Q: The target is a GRAM domain-containing protein from a Verrucomicrobiota bacterium: MALSAGTLFVTSKRLLFNGESRNTSITLTKIVDGHVYSDCIRIEKSSGKPDLFSMNAAQARFVLSLVSVLKEQ

The starting nanobody, numbered sequentially along its chain, is: QVQLQESGGGLVMTGGSLRLSCAVSGRTSSLAVTAWFRQAPGKEREFVSGMTLSRGTTYSADSVKDRFTISRDKTKNTVYLQMNSLKPEDTAVYYCAASEFYDRLRRRKPSAYDYWGQGTQVTVSS

Modelled complex:
């Protein structure tokens, strides 16, 4: 899924963001919550600051749904 | 943008049964998990039973797992809690809750749920 600030990949174990200025890798088990905003998704982790990724609300809802499904495994 | 409304509470004798309903409206396709919680007077809200909306996996508190069953009618956007073999200690206000995000470690915690109904009273008399 292409995003305005970079590319976000969702694997069976990780959420990976490859951006122009930063790269982020988050293990799915460390993600404890997520929230949709009109212009970003906010990912809350078991420790550390929340991560925000720019995307529209439809993209954010799709990412949260996919992460939730993967975490059910 | 998601609304929940419980119904089906009331007065029932020990050993009786009751079925609670939770009507879910709004952006229902974004929901990942639904659950029932209850709160007796003077106590904290406690987890009762929950269900993932993609796989339909159910999970319940040990105190109710042999007596209460959570289910869903997808065509009616309604979640149910079937309560059998009711005891006086089941007396509480019962709340339906939902979240757009599922996490196995937080699924029993009220803080994991963003959407809540107003509650329905269940009273079990001896």
């Amino acid at each position: 899924m292409a995003l305005s600030a970079g590319t976000l990949f969702v694997t069976s174990k990780r959420l990976l963001f490859n951006g122009e200025s930063r790269n982020t890798s988050i293990t799915l088990t460390k993600i404890v919550d997520g929230h949709v905003y009109s212009d970003c998704i906010r990912i809350e982790k078991s420790s550390g600051k929340p991560d925000l990724f720019s995307m529209n609300a439809a993209q954010a809802r799709f990412v949260l749904s996919l992460v939730s499904v993967l975490k059910e495994q | 943008q998601v609304q929940l409304q419980e119904s089906g509470g009331g007065l029932v004798m020990t050993g009786g049964s009751l079925r609670l309903s939770c009507a879910v409206s709004g952006r229902t396709s974004s929901l990942a998990v639904t659950a029932w919680f209850r709160q007796a007077p003077g106590k904290e809200r406690e987890f009762v039973s929950g269900m993932t909306l993609s796989r339909g996996t159910t999970y319940s508190a040990d105190s109710v797992k042999d007596r209460f069953t959570i289910s869903r009618d997808k065509t009616k956007n309604t979640v149910y809690l079937q309560m059998n073999s009711l005891k006086p200690e089941d007396t509480a206000v019962y709340y339906c809750a939902a979240s757009e995000f599922y996490d196995r470690l937080r699924r029993r915690k009220p803080s994991a749920y963003d959407y809540w109904g107003q509650g329905t009273q269940v009273t079990v008399s001896s």

A: None of these binders has been made or tested, and all structures and binding effects are predictions.

Q: After the binder substitutions T52S in CDR2 and Y102F in CDR3, how well does it bind?

A: The starting design has no reliable pose, so the old contacts are unknown. This candidate is predicted to bind less well, and it also lacks a pose that could explain why.

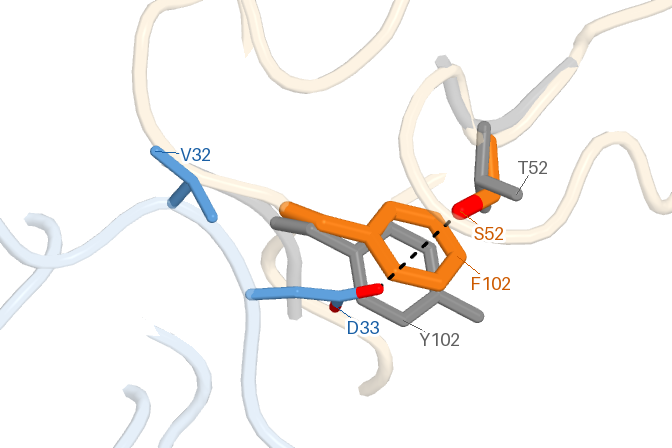
T52S and Y102F are overlaid near target V32 and D33, with old side chains gray, new ones orange and target residues blue. Here and below, any dashes link polar atoms that lie close in one sampled model; the description keeps to bonds found in a majority of the models.

Q: Say we put A32P in CDR1 and S54P in CDR2 of the starting design. Gain, loss, or no real change?

A: A predicted loss. Prolines may restrict these loops unhelpfully, but there are no dependable contacts to check.

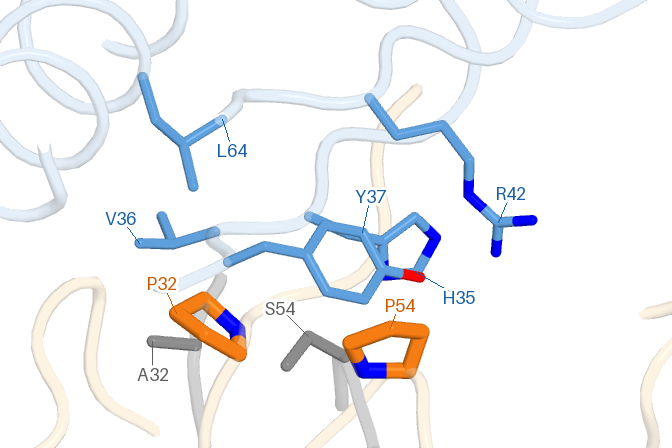
A32P and S54P are overlaid near target H35, V36, Y37, R42 and L64.

Q: Should S54N with R55K, both in CDR2, be considered a gain-of-binding variant?

A: No, it is predicted to lose binding. Its placement is uncertain, leaving the cause open.

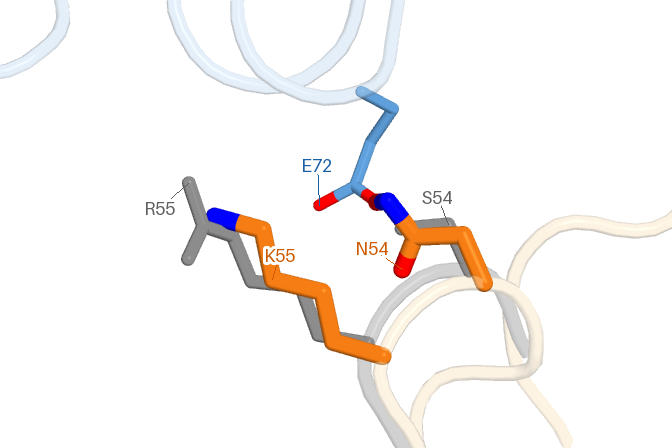
S54N and R55K are overlaid near target E72.

Q: How well does the binder do after F101I in CDR3?

A: Less well than the start, by prediction. An aromatic ring becomes a smaller, branched side chain, but no trustworthy pose shows what that costs.

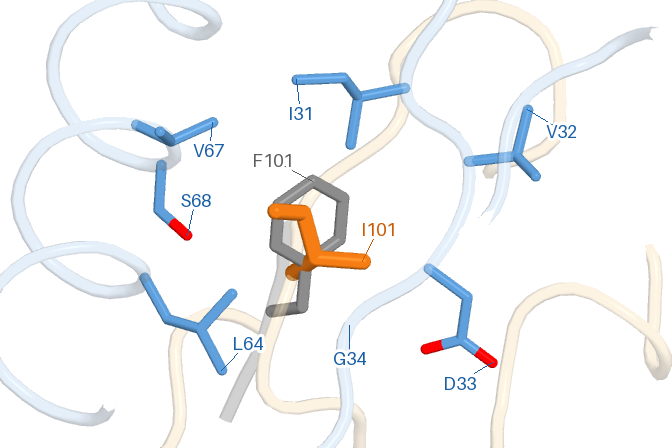
F101I is shown with target I31, V32, D33, L64 and V67.

Q: Say we introduce S30D in CDR1 and E100I in CDR3. Gain, loss, or neither?

A: A predicted gain, and a well-defined pose emerges. Binder D30 forms a salt bridge with target R61, while I100 rests against target L64 on the same helix. Pairing charges and offering leucine a nonpolar neighbor could both help, though their effects cannot be separated. Both carry forward in the best design so far.

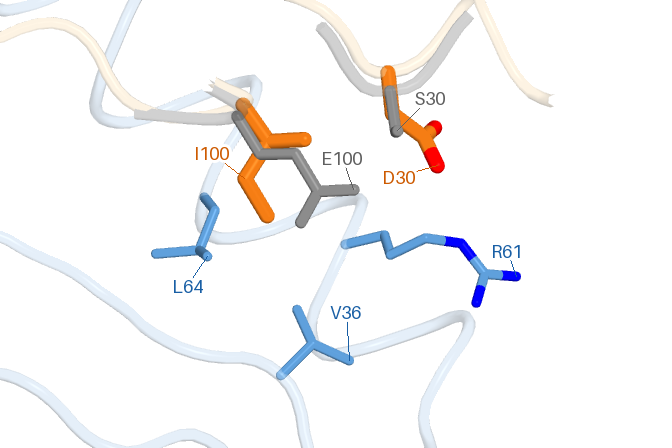
S30D and E100I are shown with target V36, R61 and L64.

Q: Does adding Y102T in CDR3 make a gain-of-binding variant?

A: Y102 lies against target E72, and its backbone hydrogen-bonds to target S68. The prediction is no: binding falls. The pose becomes uncertain, perhaps because threonine cannot replace the ring's broad surface.

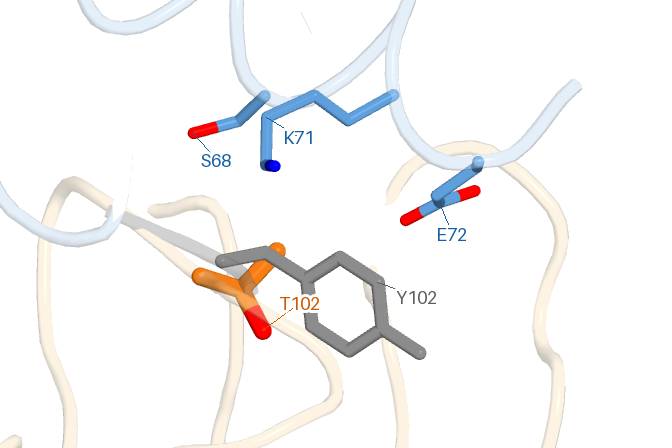
Y102T is shown with target S68, K71 and E72.

Q: After I100S and F101W in CDR3, how well does it bind?

A: I100 touches target L64, and F101 nestles among target I31, V32, D33, L64, V67 and K71, between strand and helix. Predicted binding is far weaker, with no settled pose. Serine may give up nonpolar contact, tryptophan may be too bulky, or both.

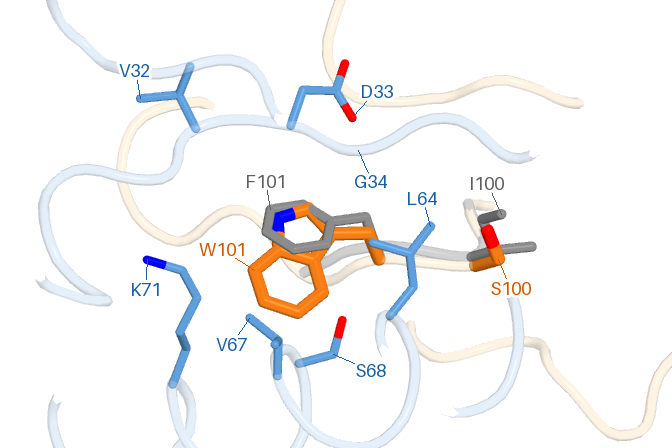
I100S and F101W are laid onto the earlier pose beside target V32, L64, V67 and K71.

Q: Suppose we make D103G in CDR3. Gain, loss, or no real change?

A: D103 contacts target V32 and forms a salt bridge with target K71. A large loss is predicted. The binder has no clear placement, plausibly because glycine removes the charge pair and loosens the loop.

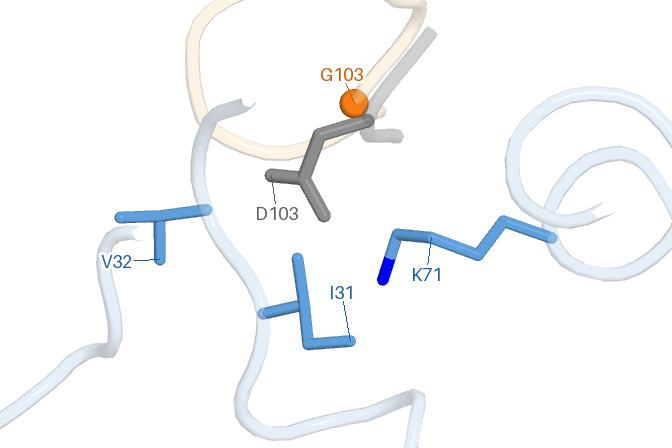
D103G is shown with target I31, V32 and K71.

Q: Should S54R in CDR2 count as a gain in binding?

A: S54 only grazes target V69 and E72. No, the candidate is predicted to lose binding. Its pose is unreliable, and such faint contacts do not explain why.

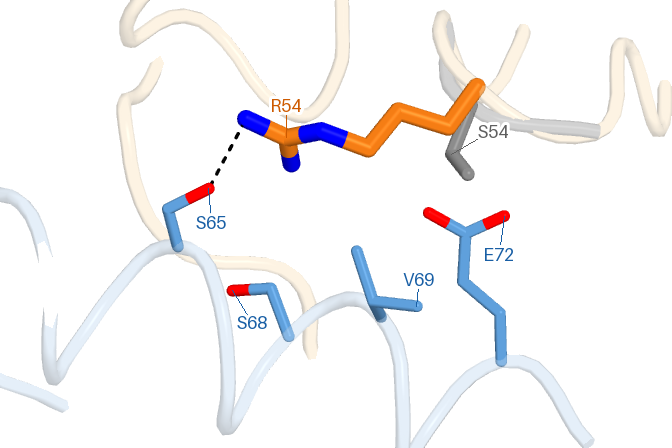
S54R is shown with target S65, S68, V69 and E72.

Q: How well does it bind with S54G and R55L in CDR2?

A: Next to the lightly engaged S54, R55 leans on target E72 and Q73, with a backbone hydrogen bond to E72. Binding is expected to be much weaker, and no firm pose remains. Losing a positive charge near glutamate may matter, as may glycine's flexibility.

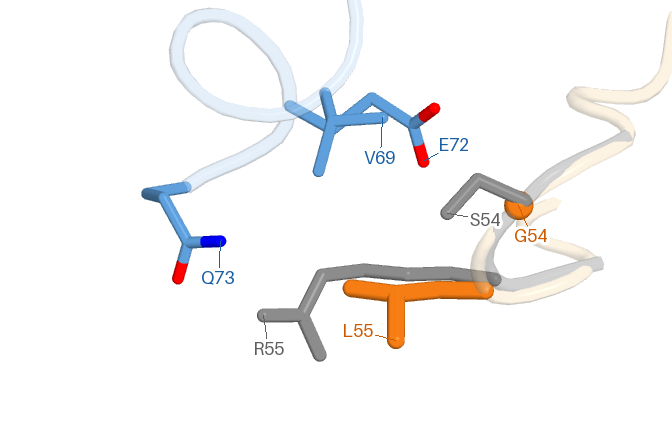
S54G and R55L are laid onto the earlier pose beside target V69, E72 and Q73.

Q: Say the binder gets A32P in CDR1 and D103Q in CDR3. Gain, loss, or neither?

A: Binder A32 brushes target S68, while D103 pairs with target K71. The prediction is a large loss, without a defined pose. Glutamine, like glycine, removes the charge at 103, a likely cause, although the proline may contribute.

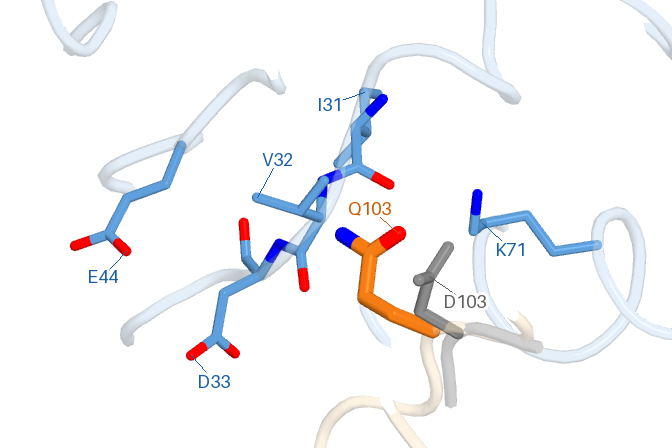
D103Q is laid onto the earlier pose beside target V32, D33 and K71.

Q: Is F101Y a gain-of-binding variant?

A: F101 occupies the largely nonpolar patch around target I31, L64 and V67. No, predicted binding drops sharply, and the pose is unresolved. Tyrosine adds only a hydroxyl, which suggests a site selective for both shape and polarity, consistent with the isoleucine and tryptophan candidates.

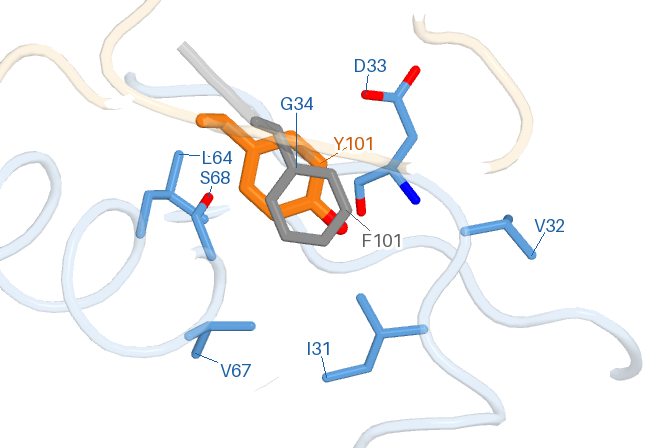
F101Y is shown with target I31, V32, D33, L64 and V67.

Q: After S54G and F101Y together, how well does it bind?

A: S54 skims target V69 and E72, and F101 sits between strand and helix. Computed binding is far below the best design so far, with no dependable pose. F101Y alone could account for this, so glycine's effect is unclear.

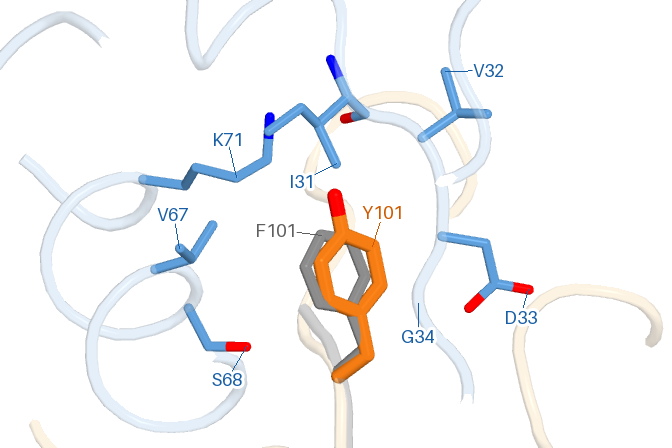
F101Y is laid onto the earlier pose beside target I31, V32, V67 and K71.

Q: Say we engineer T57L into CDR2. Gain, loss, or no real change?

A: T57 has no consistent contact with the target. This is a predicted gain. L57 just reaches target E72, so the longer side chain may add a little packing, though that contact is a thin explanation. T57L joins the best design so far.

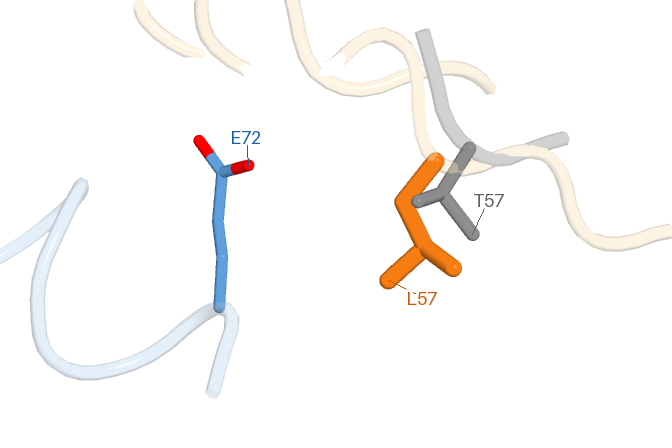
T57L is shown with target E72.

Q: Should R106W in CDR3 be considered a gain?

A: R106 lies against target V32, hydrogen-bonds to its backbone and forms a salt bridge with target D33. No, a large loss of binding is predicted. Tryptophan still touches V32 but makes neither polar interaction, suggesting that packing alone is not enough at this strand.

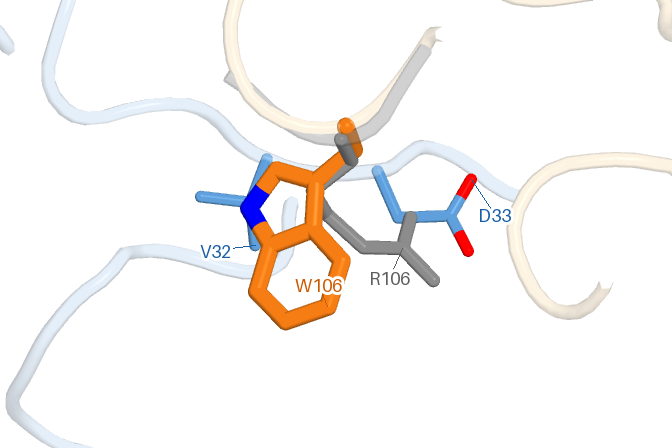
R106W is shown with target V32 and D33.

Q: After R55K in CDR2 and L105S in CDR3, how well does it bind?

A: R55 meets target E72 through packing and a backbone hydrogen bond, while L105 has no lasting target contact. Predicted binding is far better. K55 keeps both interactions, and S105 grazes target V32. Serine may suit an exposed position better than leucine, but the contacts hardly explain so large a gain, and neither substitution is tried alone. Both enter the best design so far.

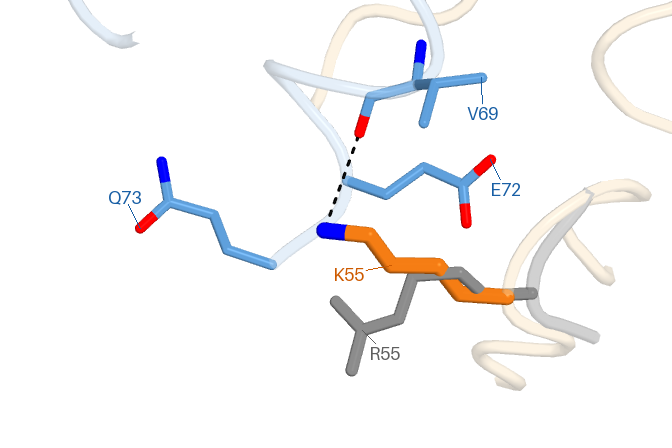
R55K is shown with target V69, E72 and Q73.

Q: Suppose we add L53D in CDR2. Gain, loss, or no real change?

A: L53 makes only glancing contact with target E72. No real change is predicted. D53 is similarly peripheral, which may explain the tolerance, and a new backbone hydrogen bond from binder S54 to E72 brings no clear net benefit. L53 stays.

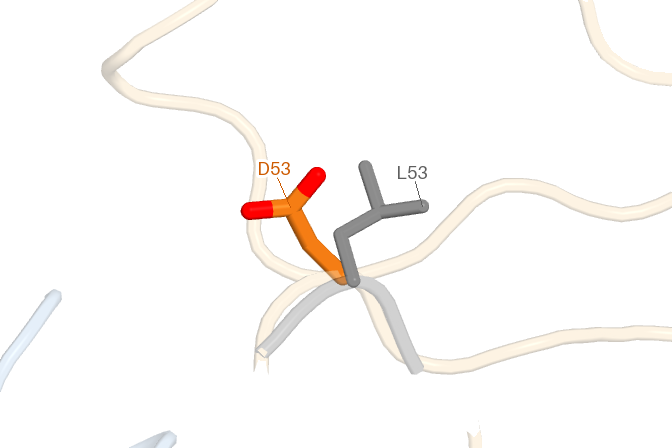
L53D is shown with no target residue close enough to draw.

Q: Does S54P with F101Y qualify as a gain-of-binding variant?

A: S54 still brushes target V69 and E72, and F101 still spans strand and helix. No, predicted binding falls steeply, and the placement becomes uncertain. The tyrosine probably remains a poor fit, while proline's share is unknown.

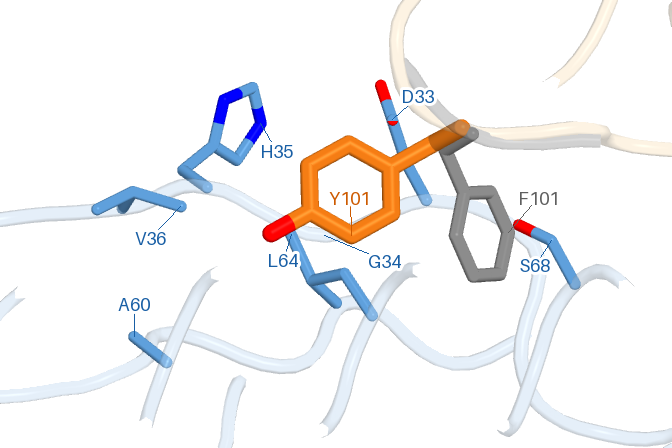
F101Y is laid onto the earlier pose beside target D33, G34, V36, L64 and S68.

Q: How well does the binder do after A32D in CDR1 and G56L in CDR2?

A: Both old residues lightly touch target E72, and A32 also skims target S68. It is predicted to bind far less well, with no reliable pose. Aspartate may repel E72, or leucine may crowd a turn suited to glycine.

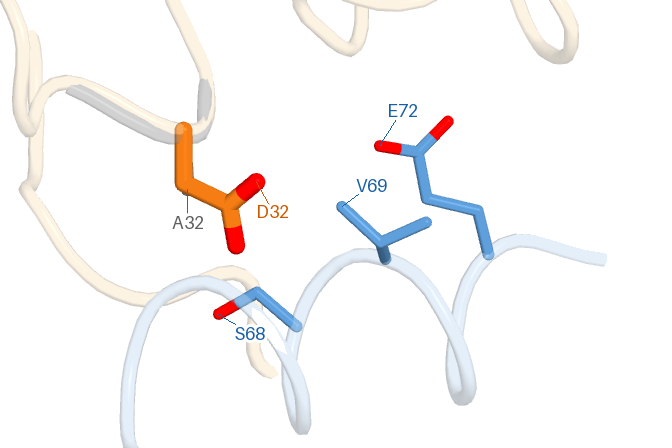
A32D is laid onto the earlier pose beside target S68, V69 and E72.

Q: Which design comes out best overall?

A: The one carrying S30D, R55K, T57L, E100I and L105S. It has a confidently modelled interface and is predicted to bind far better than the start. Its sequence is: QVQLQESGGGLVMTGGSLRLSCAVSGRTSDLAVTAWFRQAPGKEREFVSGMTLSKGLTYSADSVKDRFTISRDKTKNTVYLQMNSLKPEDTAVYYCAASIFYDRSRRRKPSAYDYWGQGTQVTVSS

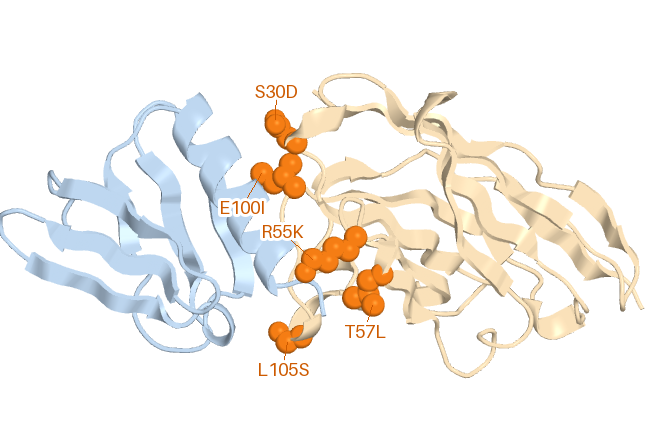
The whole complex shows the target in pale blue and the binder in pale orange, with side chains that differ from the start as orange spheres.

Q: What does this target want from a binder?

A: The predictions favor a nonpolar center in CDR3: phenylalanine at 101 between the target's strand and helix, isoleucine at 100 against target L64, and tyrosine at 102 along target K71 and E72. Around it they favor complementary charges, with binder D103 facing target K71, R106 facing target D33, and D30 facing target R61, although D30 and I100 are supported only as a pair.

In CDR2, the favored design has T52 and the backbone of K55 hydrogen-bonding to target E72, while L57 now rests on target Q73. Lysine at 55 is favored together with serine at 105.

The predictions argue against replacing binder F101, even with tyrosine, trading the ring at 102 for threonine, or removing the charge at 103 or 106. They also favor keeping the small binder residues A32, S54 and G56, though that evidence comes mostly from combined substitutions.